Antibody Fv variants against the pyrin domain of macaque MNDA

The antibody covers a largely helical surface on the pyrin domain of myeloid cell nuclear differentiation antigen (MNDA) from Macaca fascicularis, where a tyrosine and several aliphatic side chains form a hydrophobic patch with acidic edges. All structures and outcomes here are computed predictions, with no binding measured.

Target sequence: MANEYKKILLLKGLELMDEYHFIIIKSLLAYDLGLTTKMQEEYNRIKISDLMEKKFQGVACVDKLIELAKDMPPLKNLVNNLRKERSK

Starting design: VH: QLQLQESGPGLVKPSETLTLTCTVSGGSVITRNESWVWIRQPPGKGLEWIGHIDHKGSTYYNPSLKSRVTVSVDTSKNQFSLKLNSVAATDTALYYCARLVLVPGLFAFDIWGQGTLVTVSS VL: QSALTQPASVSGSPGQSITISCTGTSSNIGALDFVSWYQQHPGKAPELMIYKTSRRASGVSDRFSGSKSGNTASLTISGLQAEDEADYYCSSLTLFVNWVFGGGTKLTVL

The two are predicted to dock like this:
Amino acid sequence: MANEYKKILLLKGLELMDEYHFIIIKSLLAYDLGLTTKMQEEYNRIKISDLMEKKFQGVACVDKLIELAKDMPPLKNLVNNLRKERSK
Amino acid sequence: QLQLQESGPGLVKPSETLTLTCTVSGGSVITRNESWVWIRQPPGKGLEWIGHIDHKGSTYYNPSLKSRVTVSVDTSKNQFSLKLNSVAATDTALYYCARLVLVPGLFAFDIWGQGTLVTVSS
Amino acid sequence: QSALTQPASVSGSPGQSITISCTGTSSNIGALDFVSWYQQHPGKAPELMIYKTSRRASGVSDRFSGSKSGNTASLTISGLQAEDEADYYCSSLTLFVNWVFGGGTKLTVL
Repeated sequence: MANEYKKILLLKGLELMDEYHFIIIKSLLAYDLGLTTKMQEEYNRIKISDLMEKKFQGVACVDKLIELAKDMPPLKNLVNNLRKERSK
Repeated sequence: QLQLQESGPGLVKPSETLTLTCTVSGGSVITRNESWVWIRQPPGKGLEWIGHIDHKGSTYYNPSLKSRVTVSVDTSKNQFSLKLNSVAATDTALYYCARLVLVPGLFAFDIWGQGTLVTVSS
Repeated sequence: QSALTQPASVSGSPGQSITISCTGTSSNIGALDFVSWYQQHPGKAPELMIYKTSRRASGVSDRFSGSKSGNTASLTISGLQAEDEADYYCSSLTLFVNWVFGGGTKLTVL
């Protein structure tokens, strides 16, 4: 199963974000994932990881999170760890 | 029901440290998905976000003030505070404390204090 | 000065509709959906009117509406009333996880 990158995305990315940062990330993904305001309110980190894996496929789902978060200073350490994990 | 009240000196000399305190009543300063915010308004000018602190103690600061600002929480007094170092005349402003609510259905500064005027003058 | 640009003043007559613009960049209003609008009467603290670009705060009249297009957010007040005379500020979260405000717009009801 090609879900190793989804596990990295979820367990080393989305699950490690405070709710504040997760809300911001959902807003940044709204166009790409077709998220209405109601979906952004309802969808948790697991659901978002499912949608991201389906949309971006494979390592690209992790690289998408890195792209969105790399300029967010509070997420600098998370981004560095995601880069390390995706290379394995 | 939730109320915020700023307190602190009205006059501070240049180069000194401004310390302000906000007392939270009708709620707790440690509440999940709530952050505590300092915002200021120079006389006759607009609003400026200074920074905020969340329930875990993480701080977020305006980059233009980051080197001079500290926001902290005192859970025993149900208060949060602003410390602004090395003040100048341009730090003269009306200072507000506020609540930032961090839920998907409300993501804004929803409750504000009355504001306290701080003048920086020799 | 202000990261978001608002007109300095807007005026209208009772019963009319008016719109206040708030122009930012692709790193704030253009990227995120976290525009807020605040009303400030003289001598009073700001009061939240609109959040998340288009949602009304509790107790705010449905005469107030918010929207955005590209890098510009708009506050529209329909059925203008004398008590709407105030200063209005927009605010946005940025991609850098900081908050910015507009310079404010004085609304005069003639």

Numbering is sequential along each chain. At the start, the CDR loops lie over target Tyr20, Ile23, Ile24 and Leu28, form salt bridges with target Asp18 and Glu41, and reach the target loop from Asp71 to Pro74. Each candidate is compared with the working design, the best so far.

1. The predicted outcome of heavy-chain H52I with light-chain V97Y is a loss of binding. Heavy-chain His52 rests against target Tyr20, which isoleucine hardly reaches. The new light-chain tyrosine gives up valine's contacts with target Tyr20 and Pro74 for Leu28, Asp71 and a hydrogen bond to the Leu68 backbone. Both positions thus withdraw from Tyr20, which may explain the loss.

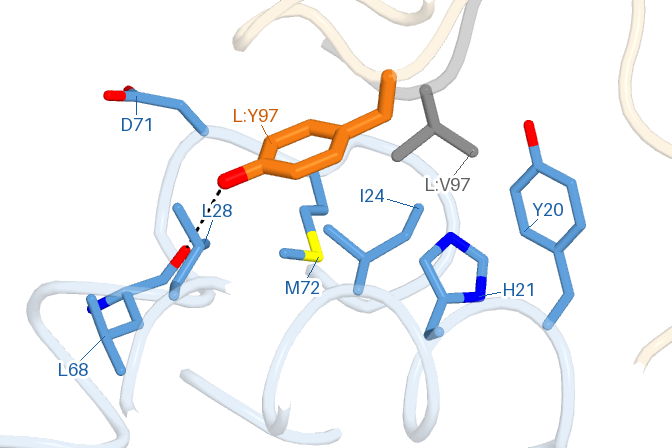
Light-chain V97Y, with the old side chain gray, the new one orange and target residues, including Tyr20, Leu68 and Asp71, blue. In every panel, a dashed line is a polar contact in that particular model; the text follows the consensus of the predictions, so the two can differ.

2. The computed verdict on light-chain F34L/L95T is reduced binding. Light-chain Phe34 covers target Ile23 and Ser27, and light-chain Leu95 meets target Leu28. Their smaller replacements only graze the surface, suggesting that hydrophobic coverage becomes too thin in this setting. The starting design stays.

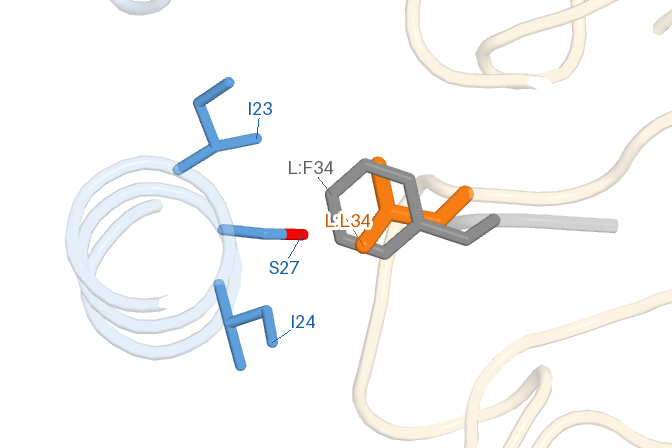
Light-chain F34L beside target Ile23, Ile24 and Ser27.

3. Binding-wise, the variant with heavy-chain L102S and light-chain L93I is predicted to be slightly improved. Serine keeps the contact with target Tyr20, while isoleucine holds target Ile24 and adds Tyr20. Heavy-chain Leu100 and Phe107 also gain contacts on the patch, so the center may fit more closely. Both mutations are carried forward.

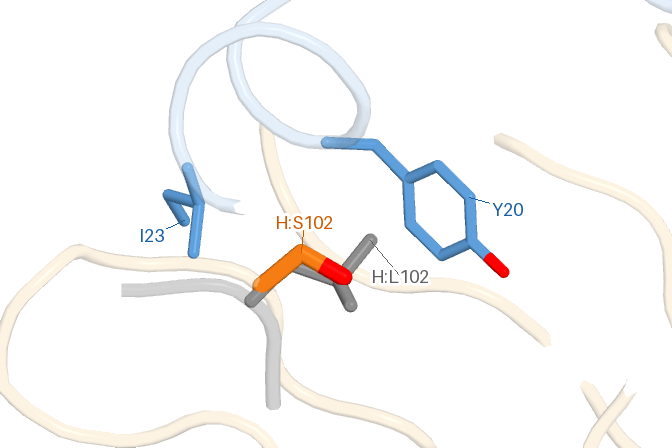
Heavy-chain L102S with target Tyr20 and Ile23.

4. The modelled outcome of heavy-chain P104S with light-chain F96S is weaker binding. Proline lies against target Glu19 and Glu41; serine keeps Glu41 and hydrogen-bonds to the target Gln40 backbone. The light-chain serine loses phenylalanine's packing against target Asp71. The new bond apparently cannot repay the lost packing or proline's rigidity.

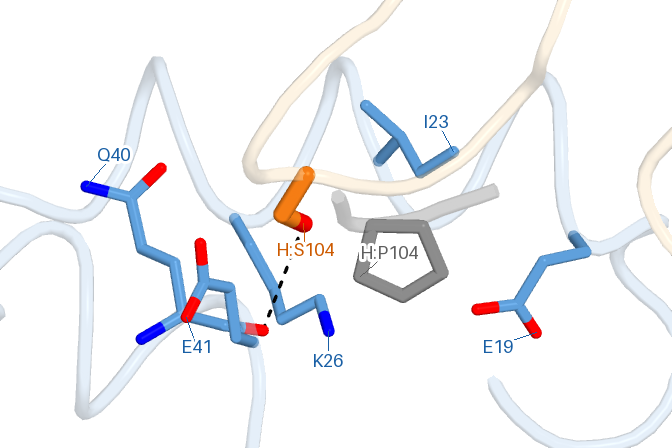
Heavy-chain P104S near target Glu19, Gln40 and Glu41.

5. The predicted verdict on light-chain L95I/V97G is improved binding. Isoleucine preserves the contact with target Leu28. Glycine sheds valine's packing against target Tyr20, Met72 and Pro74, but its backbone hydrogen-bonds to Tyr20, perhaps because the loop can now approach more closely. This candidate becomes the working design.

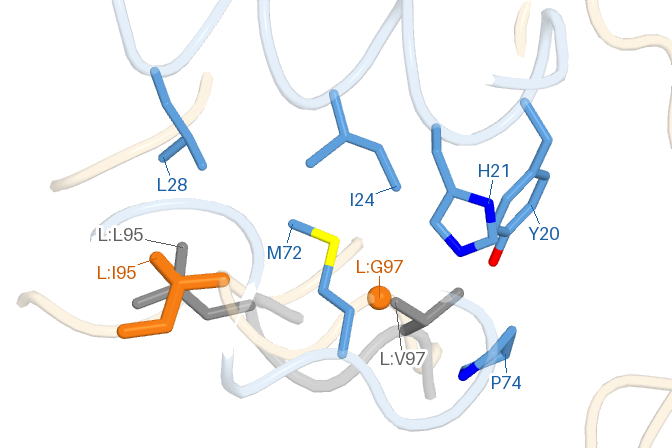
Light-chain L95I/V97G with target Tyr20, Leu28, Met72 and Pro74.

6. Binding-wise, the light-chain I95F/G97I variant is predicted to be severely impaired. Phenylalanine extends beyond target Leu28 to Leu68, Asp71 and Met72, and isoleucine spreads across target Tyr20, His21, Ile24, Met72 and Pro74. Despite this added packing, Tyr20 loses its hydrogen bond to the loop backbone and its contact with heavy-chain His52. Two enlargements together may crowd the loop.

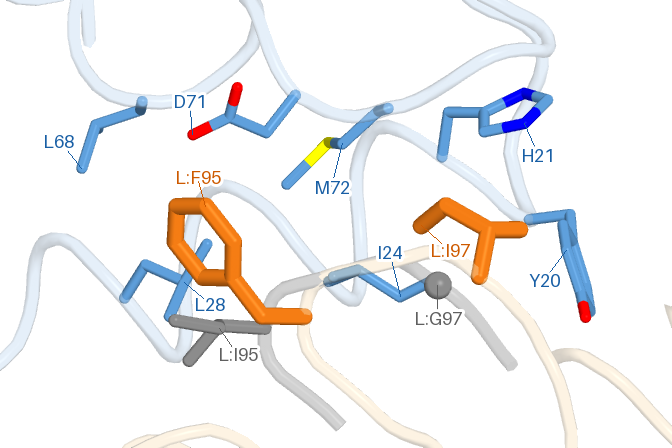
Light-chain I95F/G97I among target Tyr20, Ile24, Leu28 and Met72.

7. The computed outcome of heavy-chain Y60R/F107P is a large loss of binding. Heavy-chain Tyr60 hydrogen-bonds to target Asp18 and contacts Tyr20, His21 and Pro74, while heavy-chain Phe107 covers target Tyr20, Ile23 and Ile24. The variant cannot be placed reliably, so its contacts are unknown. Removing both rings plausibly strips away central packing.

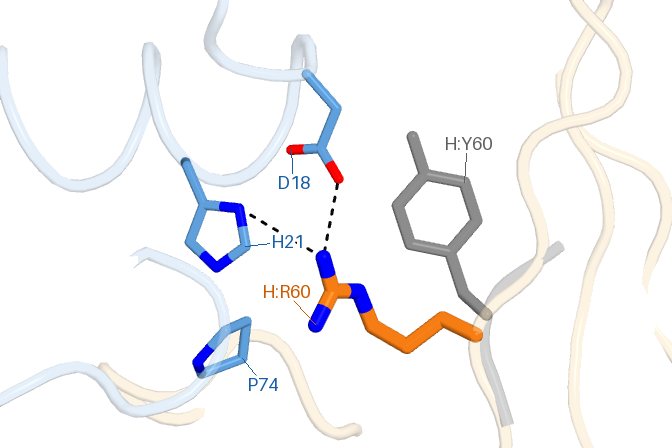
Heavy-chain Y60R near target Asp18, His21 and Pro74, with the old binder laid onto the new pose.

8. The modelled verdict on heavy-chain D54N with light-chain F96Y is essentially unchanged binding. Asparagine replaces a like-charge approach to target Asp18 with a hydrogen bond, and tyrosine leans on target Asp71 as phenylalanine does. Relieving the repulsion looks sensible, but the pair brings no net benefit and is not kept.

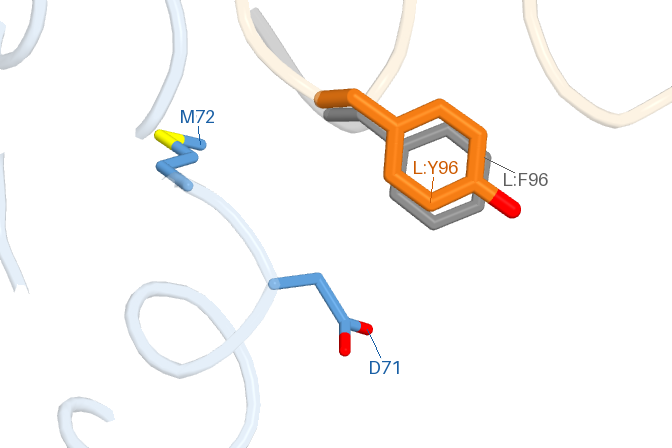
Light-chain F96Y beside target Asp71 and Met72.

9. Binding-wise, the variant with heavy-chain Y60L and light-chain G97F is predicted to be about unchanged. Leucine retains target Tyr20 but loses His21, Pro74 and the hydrogen bond to Asp18. The light-chain phenylalanine covers target His21, Pro74 and their hydrophobic neighbors while preserving the backbone bond to Tyr20. One mutation may offset the other, and neither is kept.

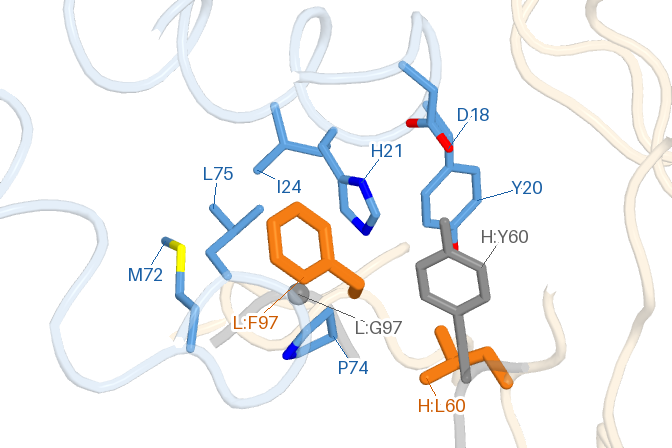
Light-chain G97F and heavy-chain Y60L around target Tyr20, His21 and Pro74.

10. The predicted outcome of heavy-chain P104N with light-chain G97I is a large loss of binding. Asparagine keeps proline's contact with target Glu41 and adds hydrogen bonds to its backbone and to target Lys26. Isoleucine again trades the backbone bond to target Tyr20 for broader packing. Meanwhile, heavy-chain Tyr60 leaves Tyr20 and heavy-chain Phe107 leaves target Ile23, so central losses may outweigh peripheral gains.

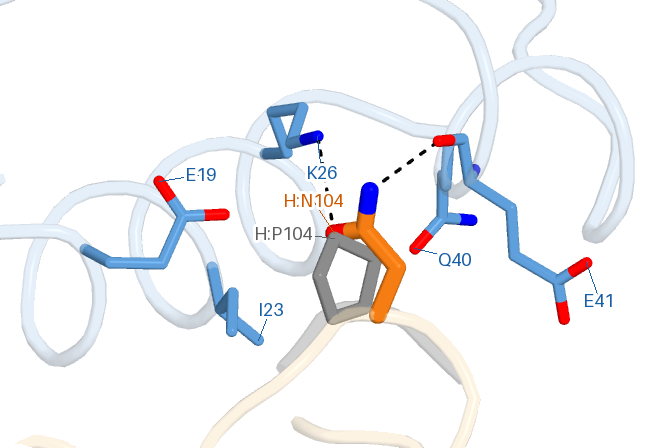
Heavy-chain P104N near target Ile23, Lys26 and Glu41.

11. The computed verdict on heavy-chain V103T is improved binding. Valine and the similarly shaped but polar threonine both merely brush target Ile23, so direct contact does not explain the gain. The effect may be indirect, since neighboring heavy-chain Pro104 now meets target Ile23 and Gln40. The mutation joins the working design.

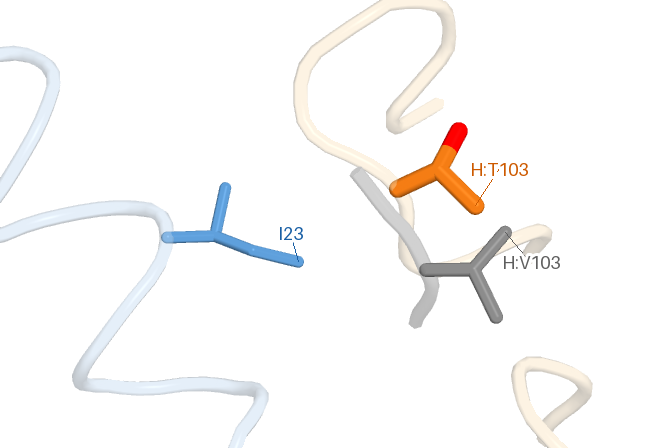
Heavy-chain V103T beside target Ile23.

12. Binding-wise, the light-chain F34L/F96S variant is expected to be about unchanged. Leucine keeps phenylalanine's contacts with target Ile23 and Ser27 and adds Ile24, whereas serine largely lets go of target Asp71. A gain on the helix could be cancelling a loss on the loop. The working design stays.

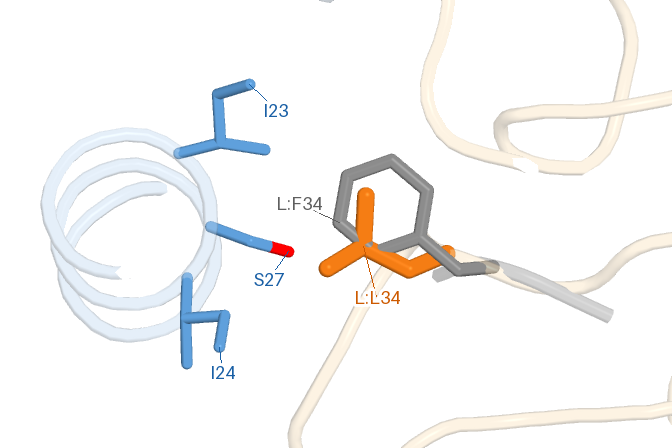
Light-chain F34L with target Ile23, Ile24 and Ser27.

13. The modelled outcome of light-chain F34L/I95T is a slight gain in binding. Leucine again adds target Ile24. Light-chain Ile95 by now only skims target Leu28, Asp71 and Met72, as does threonine, so little packing is sacrificed. In candidate 2, the same two residues displaced real contacts and sat loosely, which may explain the opposite result. Both mutations are kept.

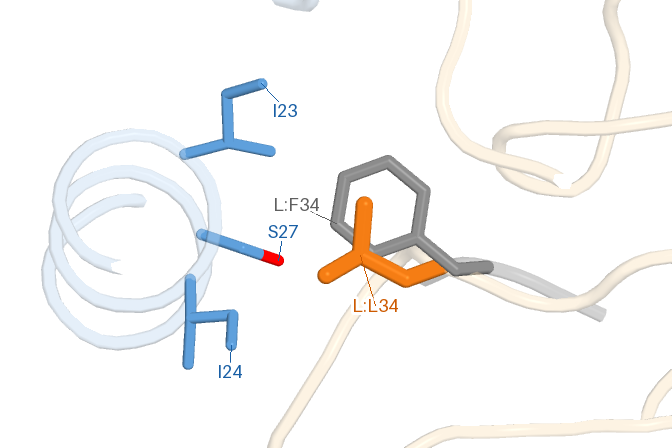
Light-chain F34L and target residues Ile23, Ile24 and Ser27.

14. The predicted verdict on heavy-chain F107P with light-chain A31L is greatly reduced binding. Phenylalanine spans target Tyr20, Ile23 and Ile24, whereas proline scarcely reaches Tyr20, and the antibody shifts on the target. Light-chain position 31 is marginal to the interface before and after. F107P, shared with candidate 7, is the likelier cause, though it is never tested alone.

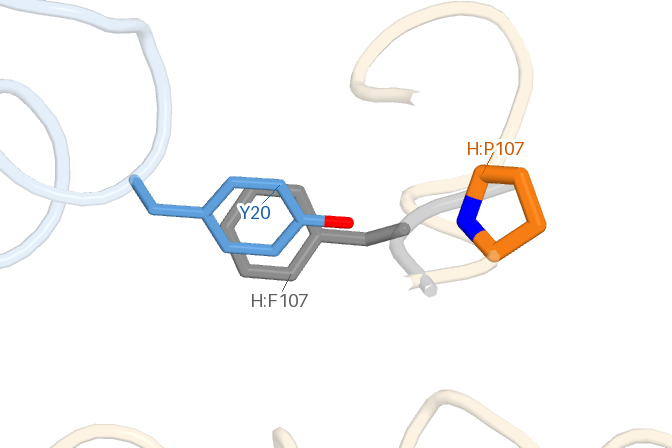
Heavy-chain F107P near target Tyr20, with the old binder laid onto the new pose.

15. Binding-wise, the variant with heavy-chain S102A and light-chain G97V is predicted to be about unchanged. Alanine meets target Tyr20 as serine does, suggesting that the hydroxyl is dispensable. Light-chain Gly97 no longer hydrogen-bonds to Tyr20 in the working design, and valine adds packing against target Tyr20 and Met72 without evident benefit. Neither mutation is kept.

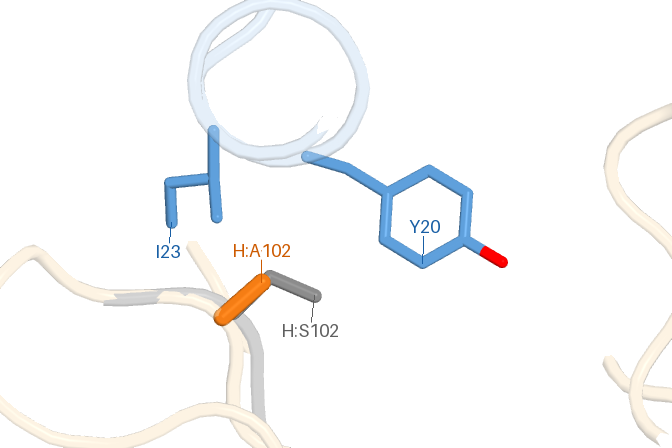
Heavy-chain S102A with target Tyr20 and Ile23.

16. The computed outcome of heavy-chain T103Y with light-chain G97I is no real change in binding. Tyrosine, like threonine, makes only glancing contact with target Ile23. Isoleucine reaches target Tyr20, His21, Ile24, Met72 and Pro74, where glycine touches little. Unlike in candidates 6 and 10, it has no backbone bond to displace, although the partner mutations also differ. The working design stays.

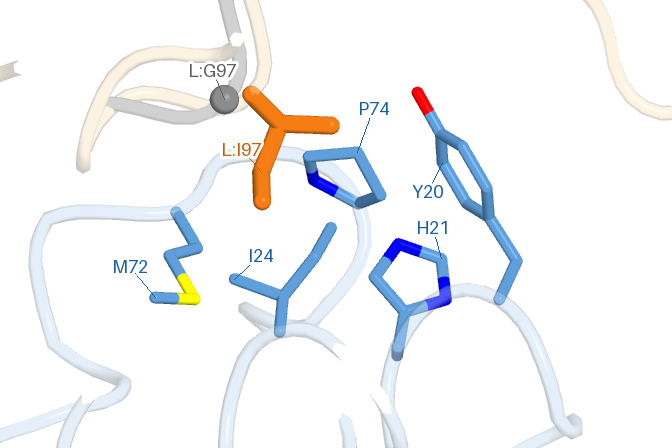
Light-chain G97I among target Tyr20, His21, Ile24, Met72 and Pro74.

17. The modelled verdict on heavy-chain N33H with light-chain I93W is greatly reduced binding. Heavy-chain Asn33 only grazes target Glu19, while light-chain Ile93 sits against target Ile24 in the central patch. No dependable placement emerges for the variant. Tryptophan may be too bulky for that site, but the histidine could also contribute.

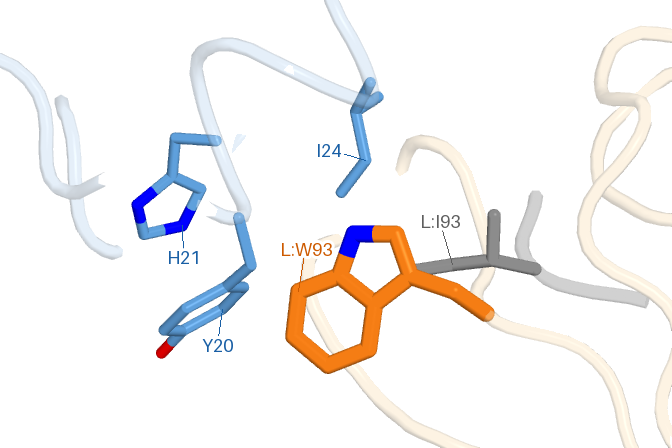
Light-chain I93W near target Tyr20, His21 and Ile24.

The best design overall is candidate 13, which is predicted to bind far better than the start. It carries heavy-chain L102S/V103T and light-chain F34L/L93I/L95T/V97G.

Final design: VH: QLQLQESGPGLVKPSETLTLTCTVSGGSVITRNESWVWIRQPPGKGLEWIGHIDHKGSTYYNPSLKSRVTVSVDTSKNQFSLKLNSVAATDTALYYCARLVSTPGLFAFDIWGQGTLVTVSS VL: QSALTQPASVSGSPGQSITISCTGTSSNIGALDLVSWYQQHPGKAPELMIYKTSRRASGVSDRFSGSKSGNTASLTISGLQAEDEADYYCSSITTFGNWVFGGGTKLTVL

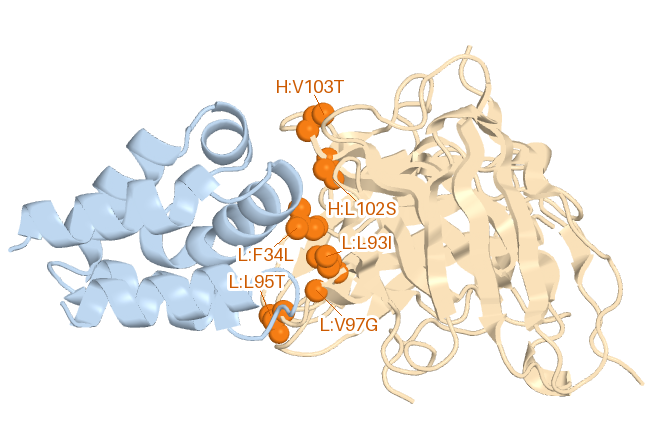
The whole final complex, with the target pale blue, the antibody pale orange and side chains that differ from the start as orange spheres.

The predictions favor close hydrophobic coverage of target Tyr20, Ile23 and Ile24. An aromatic ring at heavy-chain 107 spans all three, supported by medium aliphatic side chains at light-chain 34 and 93. Target Tyr20 is further held by heavy-chain Leu100, a small residue at heavy-chain 102 and a hydrogen bond from light-chain Trp99. Around this center, the favored design places heavy-chain Tyr60 against target His21 and Pro74, light-chain Leu32 against target Leu28, and an aromatic residue at light-chain 96 against target Asp71. Heavy-chain Pro104 and light-chain Arg55 engage target Glu41 through packing and a salt bridge, respectively.

Threonine is favored over valine at heavy-chain 103, the only gain traced to a single mutation. Small residues suffice at light-chain 95 and 97, and tolerance of larger ones at 97 varies with the surrounding sequence. The predictions disfavor the combinations that put proline at heavy-chain 107, replace heavy-chain Pro104 with a polar residue, or bring bulky aromatics to light-chain 93 or 95. Extra hydrogen bonds at the edge do not reliably improve predicted binding, so the fit over the hydrophobic center takes priority.